# Refining a minibinder against a DUF4232 domain-containing protein

The binder covered a surface of strands, neighbouring loops and a short helical stretch on a DUF4232 domain-containing protein from Williamsia sterculiae. This surface offered positively charged arginines, exposed backbone for hydrogen bonding and a few nonpolar side chains.

Target sequence: MTACGSDTSSSSAAPTPVTETVTSTRPAAPDPSTEDSSGGTTATITTTGGDGERCSARDLTGRVRETPNNAAGTTSVELVFINTSGRTCTLHGFPGVSFVGDGNGTQIGAPARRTSGDNDQTITLRANERGTSTVQIAQARNYPDATCRPHQVDGFRVYPPNDTASLFIRYSSATGCESSDVSLLKVTALNG

Starting binder, 90 residues: QVLYLQEFNLGDDLDGRLILIDDDEFDFYIMTKNGEQIPMNAGDAKTPAEAFRAAAKRLKKYGIDLTVNSDNTITVRFGDEVRTLRYREQ

Computed backbone of the complex, before any changes:
Amino acid sequence: MTACGSDTSSSSAAPTPVTETVTSTRPAAPDPSTEDSSGGTTATITTTGGDGERCSARDLTGRVRETPNNAAGTTSVELVFINTSGRTCTLHGFPGVSFVGDGNGTQIGAPARRTSGDNDQTITLRANERGTSTVQIAQARNYPDATCRPHQVDGFRVYPPNDTASLFIRYSSATGCESSDVSLLKVTALNG
Amino acid sequence: QVLYLQEFNLGDDLDGRLILIDDDEFDFYIMTKNGEQIPMNAGDAKTPAEAFRAAAKRLKKYGIDLTVNSDNTITVRFGDEVRTLRYREQ
């Protein structure tokens, strides 16, 4: 807890490298599934990035929880979203999901497509409560190497529904395809 | 369960988050002012100090020099600022 040296040069620092290195291009990832997730009703004291009721990426920590595989040629994993913010917030709709790799958040291949299914549920997360979404991952070896251009992944970049900020969920057990013409990922809406 | 969570102001609008869930491994993230989480370590960290040491290489790519001290503190140099921040043991 030593702040004595920090006030001598605070005006000359530029935090440019973080944005330049990681966020080279933001995908148009958050696809709202319903209109109640637009957040237009928060007209009061919003400080940064949005509404006080919706969970933002900063409110959440994500993990993979493996589930039994039940189909040849695909692997299913659960993305578990834990509310680590201490405030109650809600989630509704589909997260945006992409593989990333190269140790720097570079997107590998196409973002996930939404699965068909019910997405009418709004889940409410109190502190430390969880929501889940399932990602189905087609195996890259189902495609010729020249088509897929297989590439190691570090995990998922995940946008909560209706958010433009993302979180990272470590998962390196799969192989991605560099080709954006190959769709490996399908994602479900969030459930409690 | 979340077994460890601590956030750190690394300078200006950049925060760090160190977290442990379900006795897995410590993960260290930096977080932009928009809340975007960017991983800094590659896993295999069993303690906070190991997570910080693993993160130090990648942090240098963001202009951040992080040193782990022997007294449960880290020294963070970011731009012209130097900060010493205390972290909890596991």

All structures and binding effects described here came from computation, with none measured. Each candidate was made by substitution in the running best, initially the starting binder, and then compared with it.

## 1. Tyr62Phe

The model predicted essentially unaltered binding for Tyr62Phe. Tyr62, in the binder's first helix, had packed against target Val18, whereas phenylalanine, which lacks the hydroxyl, kept no steady contact. The pose shifted, and binder Glu25 gained a salt bridge to target Arg170. The Val18 contact seemed dispensable, and the starting binder remained the running best.

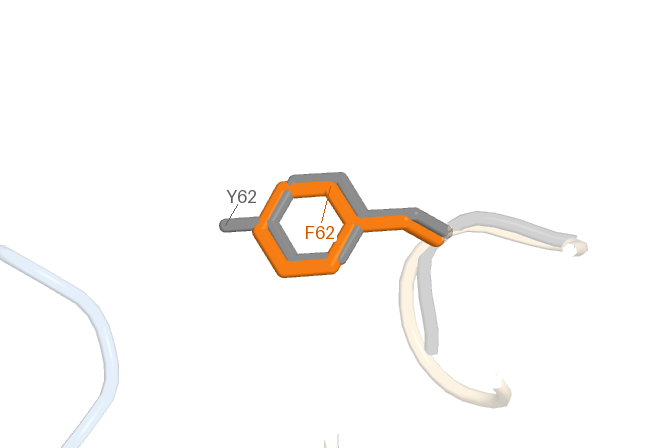
Tyr62Phe with the old binder laid onto the new pose, in the close-up colours of gray for the old side chain, orange for the new and blue for target residues, none of which is near enough to appear here. These views use one predicted model apiece and draw its polar contacts as dashes; the discussion ignores those that don't recur across predictions.

## 2. Val2Ala + Asp80Phe

With Val2Ala + Asp80Phe, binding was expected to be poorer. Val2, on the binder's first strand, had grazed target Ile82 and Thr84, while Asp80 sat in a loop without steady target contact. The candidate could not be placed reliably and was dropped. Either trimming a nonpolar contact or replacing a loop charge with an aromatic ring could have been responsible.

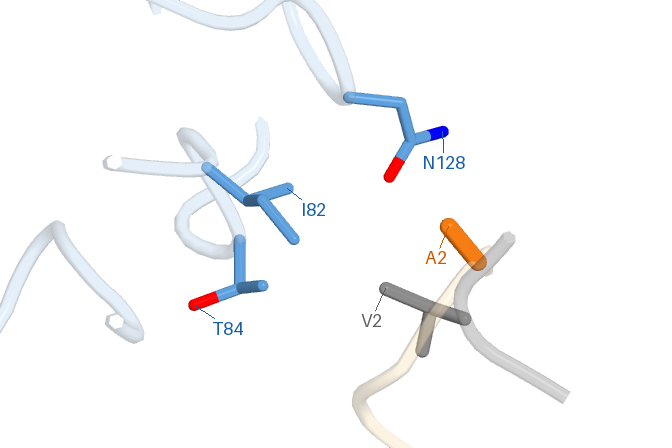
Val2Ala laid onto the earlier design's pose, with target Ile82, Thr84 and Asn128.

## 3. Arg17Ser

According to the model, Arg17Ser likely diminished binding. From the binder's second strand, Arg17 had hydrogen-bonded to target Thr61 and to the backbone of target Arg58 and Leu60. The serine candidate had no dependable pose, probably because so short a side chain could not replace arginine's reach and multiple hydrogen-bond donors. Arginine stayed.

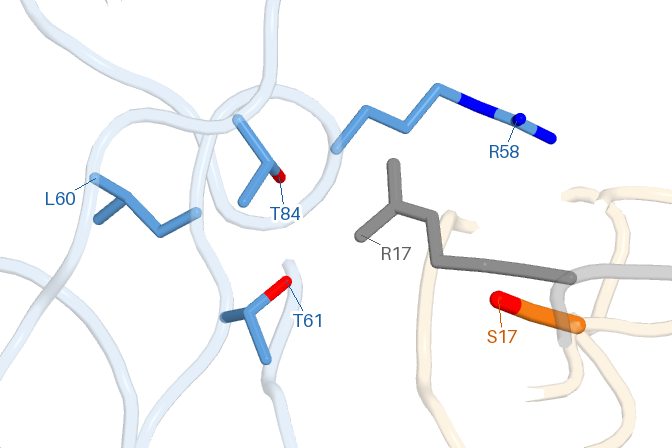
Arg17Ser with target Arg58, Leu60, Thr61 and Thr84.

## 4. Ile21Arg

The prediction for Ile21Arg was impaired binding. Ile21, also on the binder's second strand, had packed against target Thr61, Arg63 and Ile82. With arginine there, the model settled on no clear arrangement. A flexible, positive side chain plausibly packed less well and was repelled by target Arg63, and the substitution was set aside.

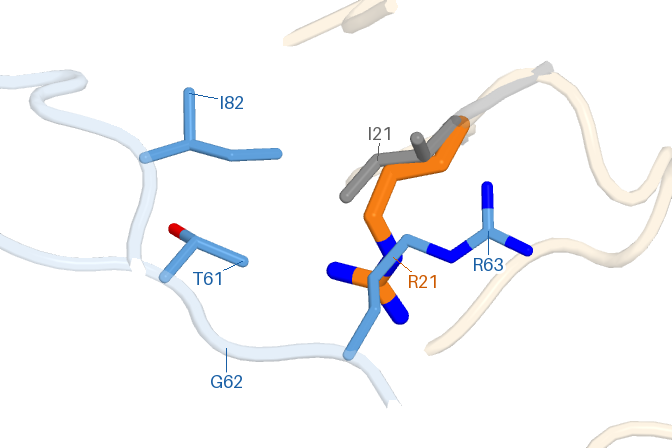
Ile21Arg laid onto the earlier design's pose, with target Thr61, Gly62, Arg63 and Ile82.

## 5. Asp12Val + Lys61Met

Binding was expected to be far poorer with Asp12Val + Lys61Met. Neither the binder's loop residue Asp12 nor its helical Lys61 had touched the target steadily, and the candidate's pose was uncertain. Both substitutions traded a charge for a nonpolar group, but the contacts did not explain the large loss. Neither was kept.

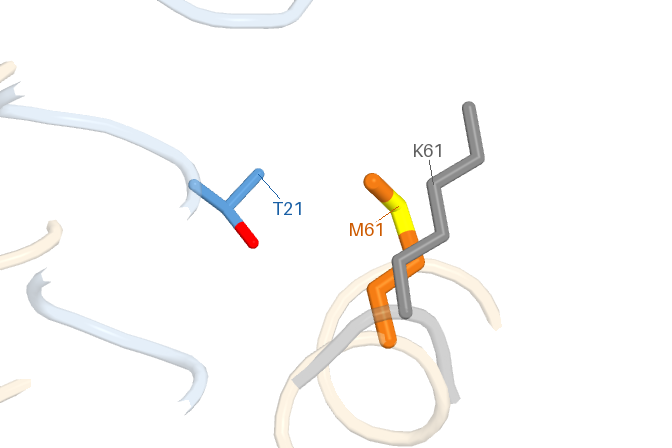
Lys61Met laid onto the earlier design's pose, with target Thr21.

## 6. Tyr62Phe + Glu81Arg

The model suggested that Tyr62Phe + Glu81Arg had little effect on binding. Binder position 62 again lost its packing on target Val18, and the pose moved. Position 81, on the binder's sixth strand, made no steady target contact as either glutamate or arginine, which may be why a charge reversal was tolerated. The running best did not change.

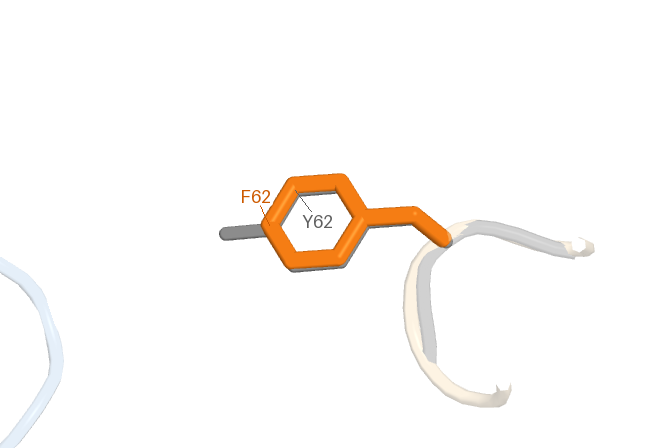
Tyr62Phe with the old binder laid onto the new pose and no target residue close enough to draw.

## 7. Pro39Val

For Pro39Val, the model indicated impaired binding. Pro39, in a binder loop, had rested against target Phe168, and the valine candidate yielded no trustworthy pose. Valine is also nonpolar, so the loss suggested a need for proline's particular features: a ring that sits well against aromatic side chains and restrains the backbone. Proline was retained.

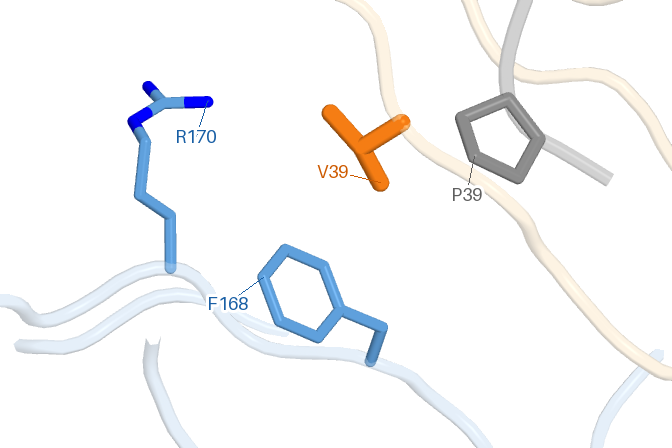
Pro39Val with target Phe168 and Arg170.

## 8. Asp24Trp + Tyr62Thr

Making Asp24Trp + Tyr62Thr was likely to give poorer binding. Asp24, on the binder's third strand, had formed a salt bridge with target Arg63, and binder Tyr62 had packed on target Val18. No convincing complex emerged, and the pair was discarded. Losing the salt bridge was a plausible cause, although threonine also removed the aromatic ring that phenylalanine had preserved at position 62.

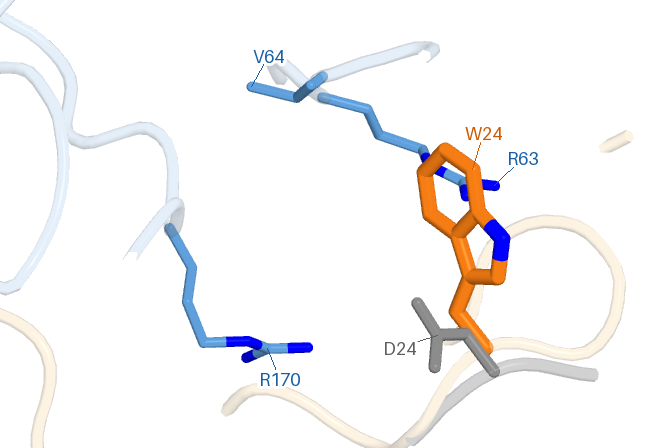
Asp24Trp laid onto the earlier design's pose, with target Arg63, Val64 and Arg170.

## 9. Arg17Tyr

In the model's estimate, Arg17Tyr weakened binding. The hydrogen bonds from binder Arg17 to target Arg58, Leu60 and Thr61 gave way to an unresolved pose. Tyrosine is much larger than serine yet also fell short, suggesting that the site needed arginine's flexible reach and several donors rather than bulk alone. It was not adopted.

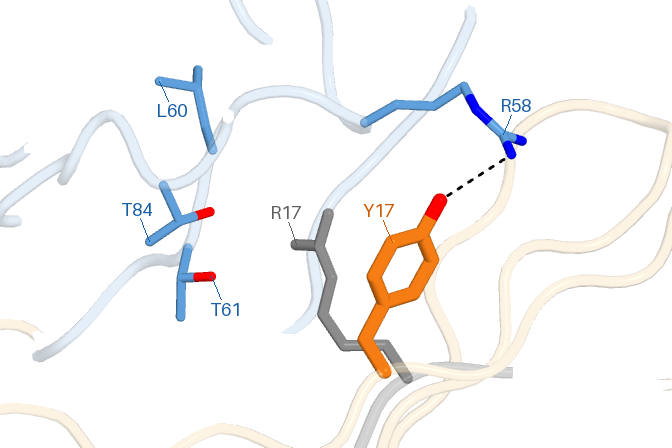
Arg17Tyr with target Arg58, Leu60, Thr61 and Thr84.

## 10. Gln37Trp

The computed outcome for Gln37Trp was impaired binding. Gln37, in a binder loop, had hydrogen-bonded to the backbone of target Ala57 and Leu60, paired backbone to backbone with Ser166 and packed on Leu167. The tryptophan candidate could not be positioned with confidence. A bulky indole probably fitted poorly where a slim amide could both donate and accept hydrogen bonds, and glutamine stayed.

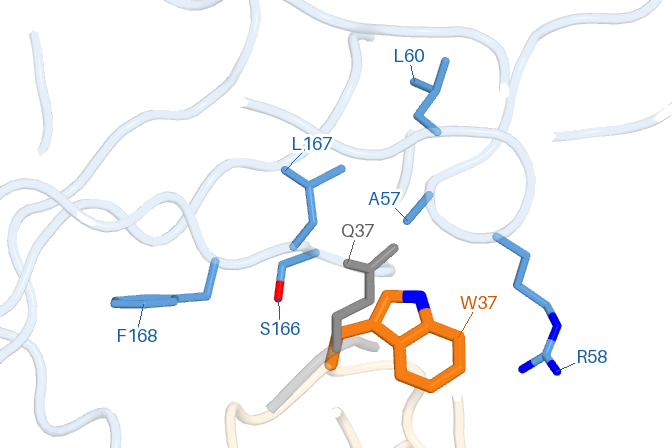
Gln37Trp with target Ala57, Arg58, Leu60, Ser166, Leu167 and Phe168.

## 11. Asp22Asn + Asp80Leu

With Asp22Asn + Asp80Leu, poorer binding was expected. Of these two binder loop residues, Asp22 had brushed target Arg130 and Asp80 had made no steady contact. The pose became uncertain, and the pair was dropped. Removing two negative charges may have reduced attraction to the arginine-rich surface. Asp80 had now been replaced in two unfavorable pairs, but never alone, so its role remained open.

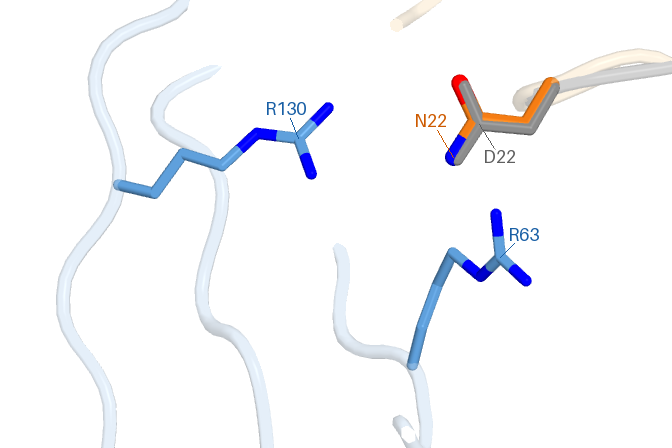
Asp22Asn laid onto the earlier design's pose, with target Arg63 and Arg130.

## 12. Ile21Lys

The model indicated that Ile21Lys likely diminished binding. Binder Ile21 had packed on target Thr61, Arg63 and Ile82, while lysine, like arginine before it, left no reliable pose. Together the two results suggested that a long, positive side chain was a poor replacement for a compact nonpolar one beside target Arg63. Isoleucine was kept.

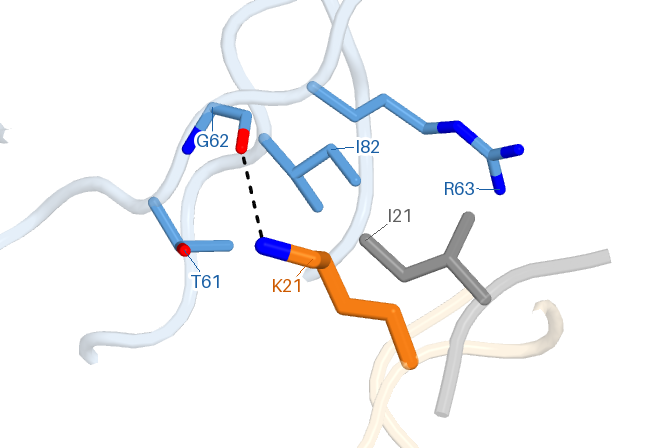
Ile21Lys with target Thr61, Gly62, Arg63 and Ile82.

## 13. Lys61Arg

Modelled binding was about unaltered for Lys61Arg. Lys61, in the binder's first helix, had no steady target contact, and arginine only grazed target Gly103. The pose shifted, and binder Glu25 again picked up a salt bridge to target Arg170. This charge-preserving exchange appeared tolerated but brought no clear benefit, so the starting binder remained the running best.

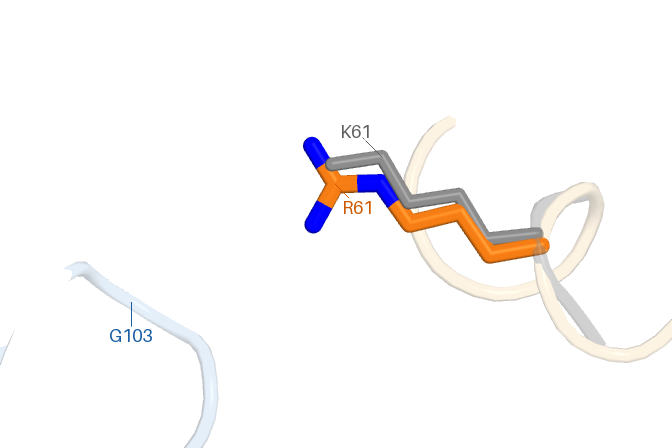
Lys61Arg with the old binder laid onto the new pose, near target Gly103.

## 14. Asn9Asp + Phe78Arg

With Asn9Asp + Phe78Arg, binding was expected to be far better. Positions 9 and 78, on the binder's first and fifth strands, had no steady target contact before or after, but the pose shifted. Binder Tyr29 gained a hydrogen bond to target Thr61, and binder Glu36 gained hydrogen bonds to target Ser166, including its backbone. Meanwhile, binder Gln37 lost its bonds to the backbone of target Ala57 and Leu60.

The benefit therefore seemed indirect, perhaps arising from a change in how the binder presented its binding face. The contacts did not reveal how, and neither substitution could be credited alone. Both were carried forward in the new running best.

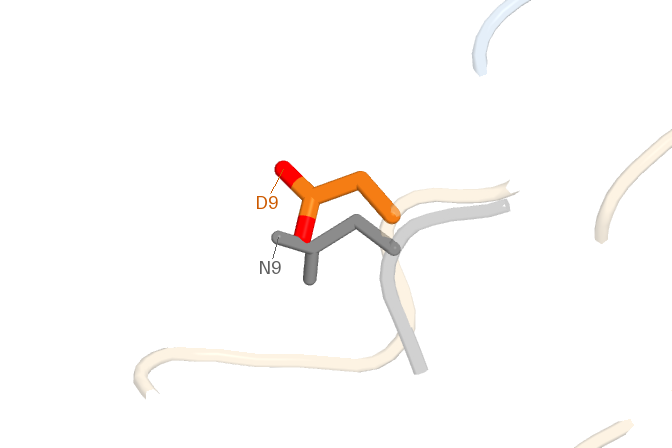
Asn9Asp with the old binder laid onto the new pose and no target residue within drawing distance.

## 15. Tyr29Gln

According to the model, Tyr29Gln likely enhanced binding. Position 29, on the binder's third strand, hydrogen-bonded to target Thr61 as either residue. As the pose shifted, binder Gln37 recovered its bonds to the backbone of target Ala57 and Leu60, and binder Pro39 gained packing on target Val100. In exchange, binder Val2 lost its packing on target Asn128, Arg17 its hydrogen bond to target Thr84, and Asp27 its salt bridge to target Arg63.

The slimmer, more flexible glutamine may have let the loop carrying Gln37 and Pro39 settle closer while preserving the Thr61 bond. This candidate became the running best.

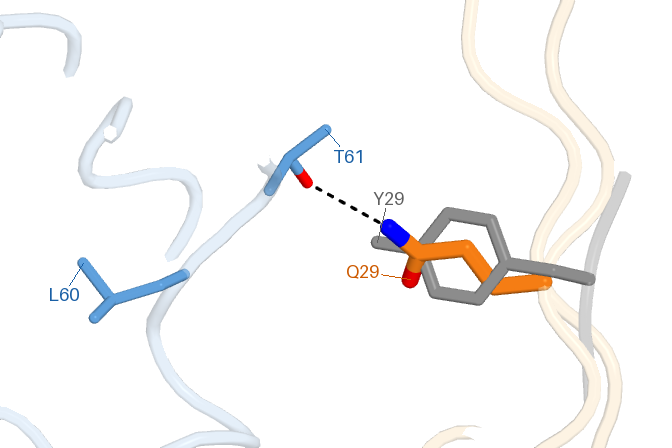
Tyr29Gln with target Leu60 and Thr61.

## 16. Arg17Asp

The prediction for Arg17Asp was severely impaired binding. In the running best, binder Arg17 hydrogen-bonded to the backbone of target Arg58 despite lying near that residue's positive charge. Aspartate offered the opposite charge, yet gave no credible pose and was rejected. It is short and cannot ordinarily donate a hydrogen bond, so, as with serine and tyrosine, the likely problem was losing arginine's far-reaching donors.

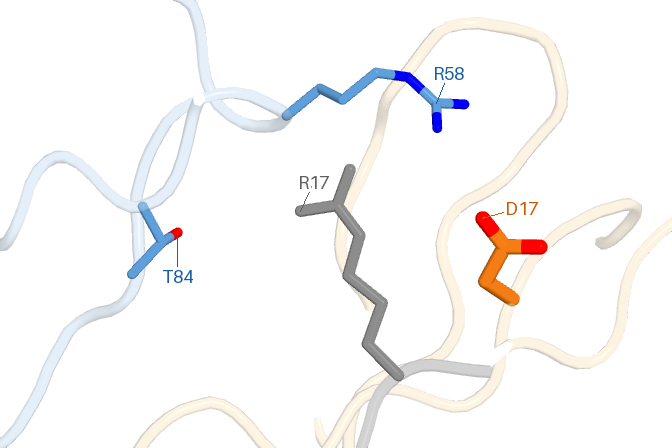
Arg17Asp laid onto the earlier design's pose, with target Arg58 and Thr84.

## 17. Met40Gln + Arg58Gln

Far poorer binding was expected from Met40Gln + Arg58Gln. Met40, in a binder loop, had lightly touched target Gly103, Asp154 and Phe168, and Gln40 brushed only Phe168. The binder's own Arg58, in its first helix, had hydrogen-bonded to the backbone of target Gly103 and Asn104 and packed on Asn104, whereas Gln58 merely grazed Gly103.

In the shifted pose, binder Asp27 regained its salt bridge to target Arg63. However, binder Ile21 lost its packing on that arginine, Gln37 its bond to the backbone of target Phe168, and Pro39 its packing on target Val100. Losing the helix's hold on the target loop was a plausible cause, though the two substitutions were not separated. Neither was kept.

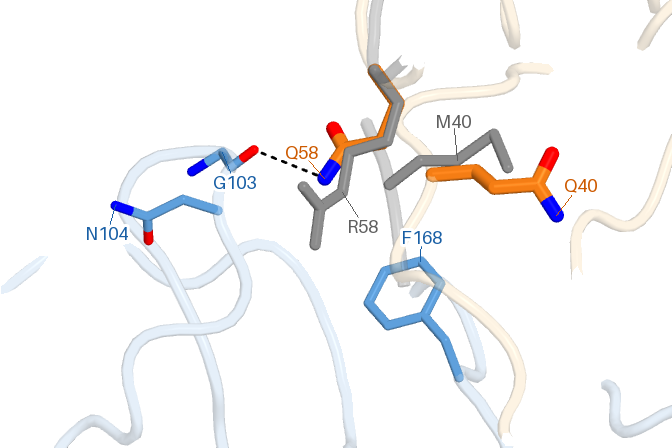
Arg58Gln and Met40Gln with the old binder laid onto the new pose, beside target Gly103, Asn104 and Phe168.

## What this target wants from a binder

The best design overall was candidate 15, carrying Asn9Asp + Tyr29Gln + Phe78Arg. Its interface was modelled with confidence, and its predicted binding was far better than that of the starting binder.

Final binder: QVLYLQEFDLGDDLDGRLILIDDDEFDFQIMTKNGEQIPMNAGDAKTPAEAFRAAAKRLKKYGIDLTVNSDNTITVRRGDEVRTLRYREQ

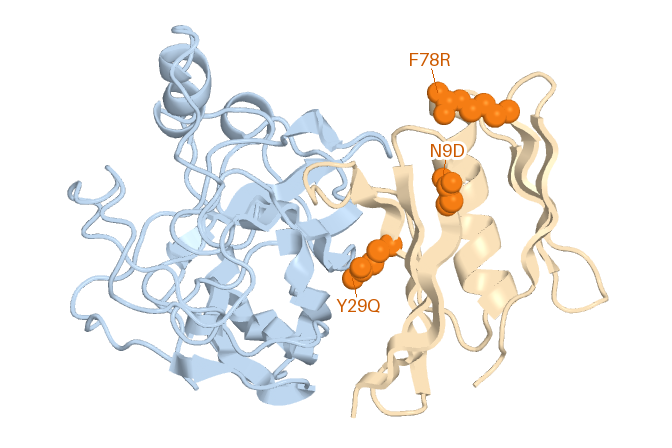
The whole final complex, with the target in pale blue, the binder in pale orange and the side chains that differ from the start as orange spheres.

The predictions favored long hydrogen-bonding side chains that could reach the target's backbone. Binder Arg17 met target Arg58, binder Gln37 met target Ala57, Leu60 and Phe168, and binder Arg58 met target Gly103 and Asn104. Binder Glu36 and the backbone of Gln37 also engaged target Ser166. At binder position 29, glutamine was preferred over tyrosine as the partner for target Thr61.

Compact nonpolar residues supplied much of the modelled packing, with binder Ile21 against target Arg63 and binder Pro39 against target Val100, Gly105 and Phe168. Acidic residues complemented the target's arginines: binder Asp22 paired with Arg130, Glu25 with Arg63 and Arg170, and Asp27 and Asp44 with Arg170, although none was tested individually. Away from the interface, Asp9 and Arg78 were favored as a pair.

The predictions argued against replacing binder Arg17, even to relieve a nearby like charge, and against a positive charge at position 21, a bulky ring at 37 or valine at 39. More tentatively, since the evidence came from paired substitutions, they discouraged losing binder Arg58 or stripping acidic residues from the binder.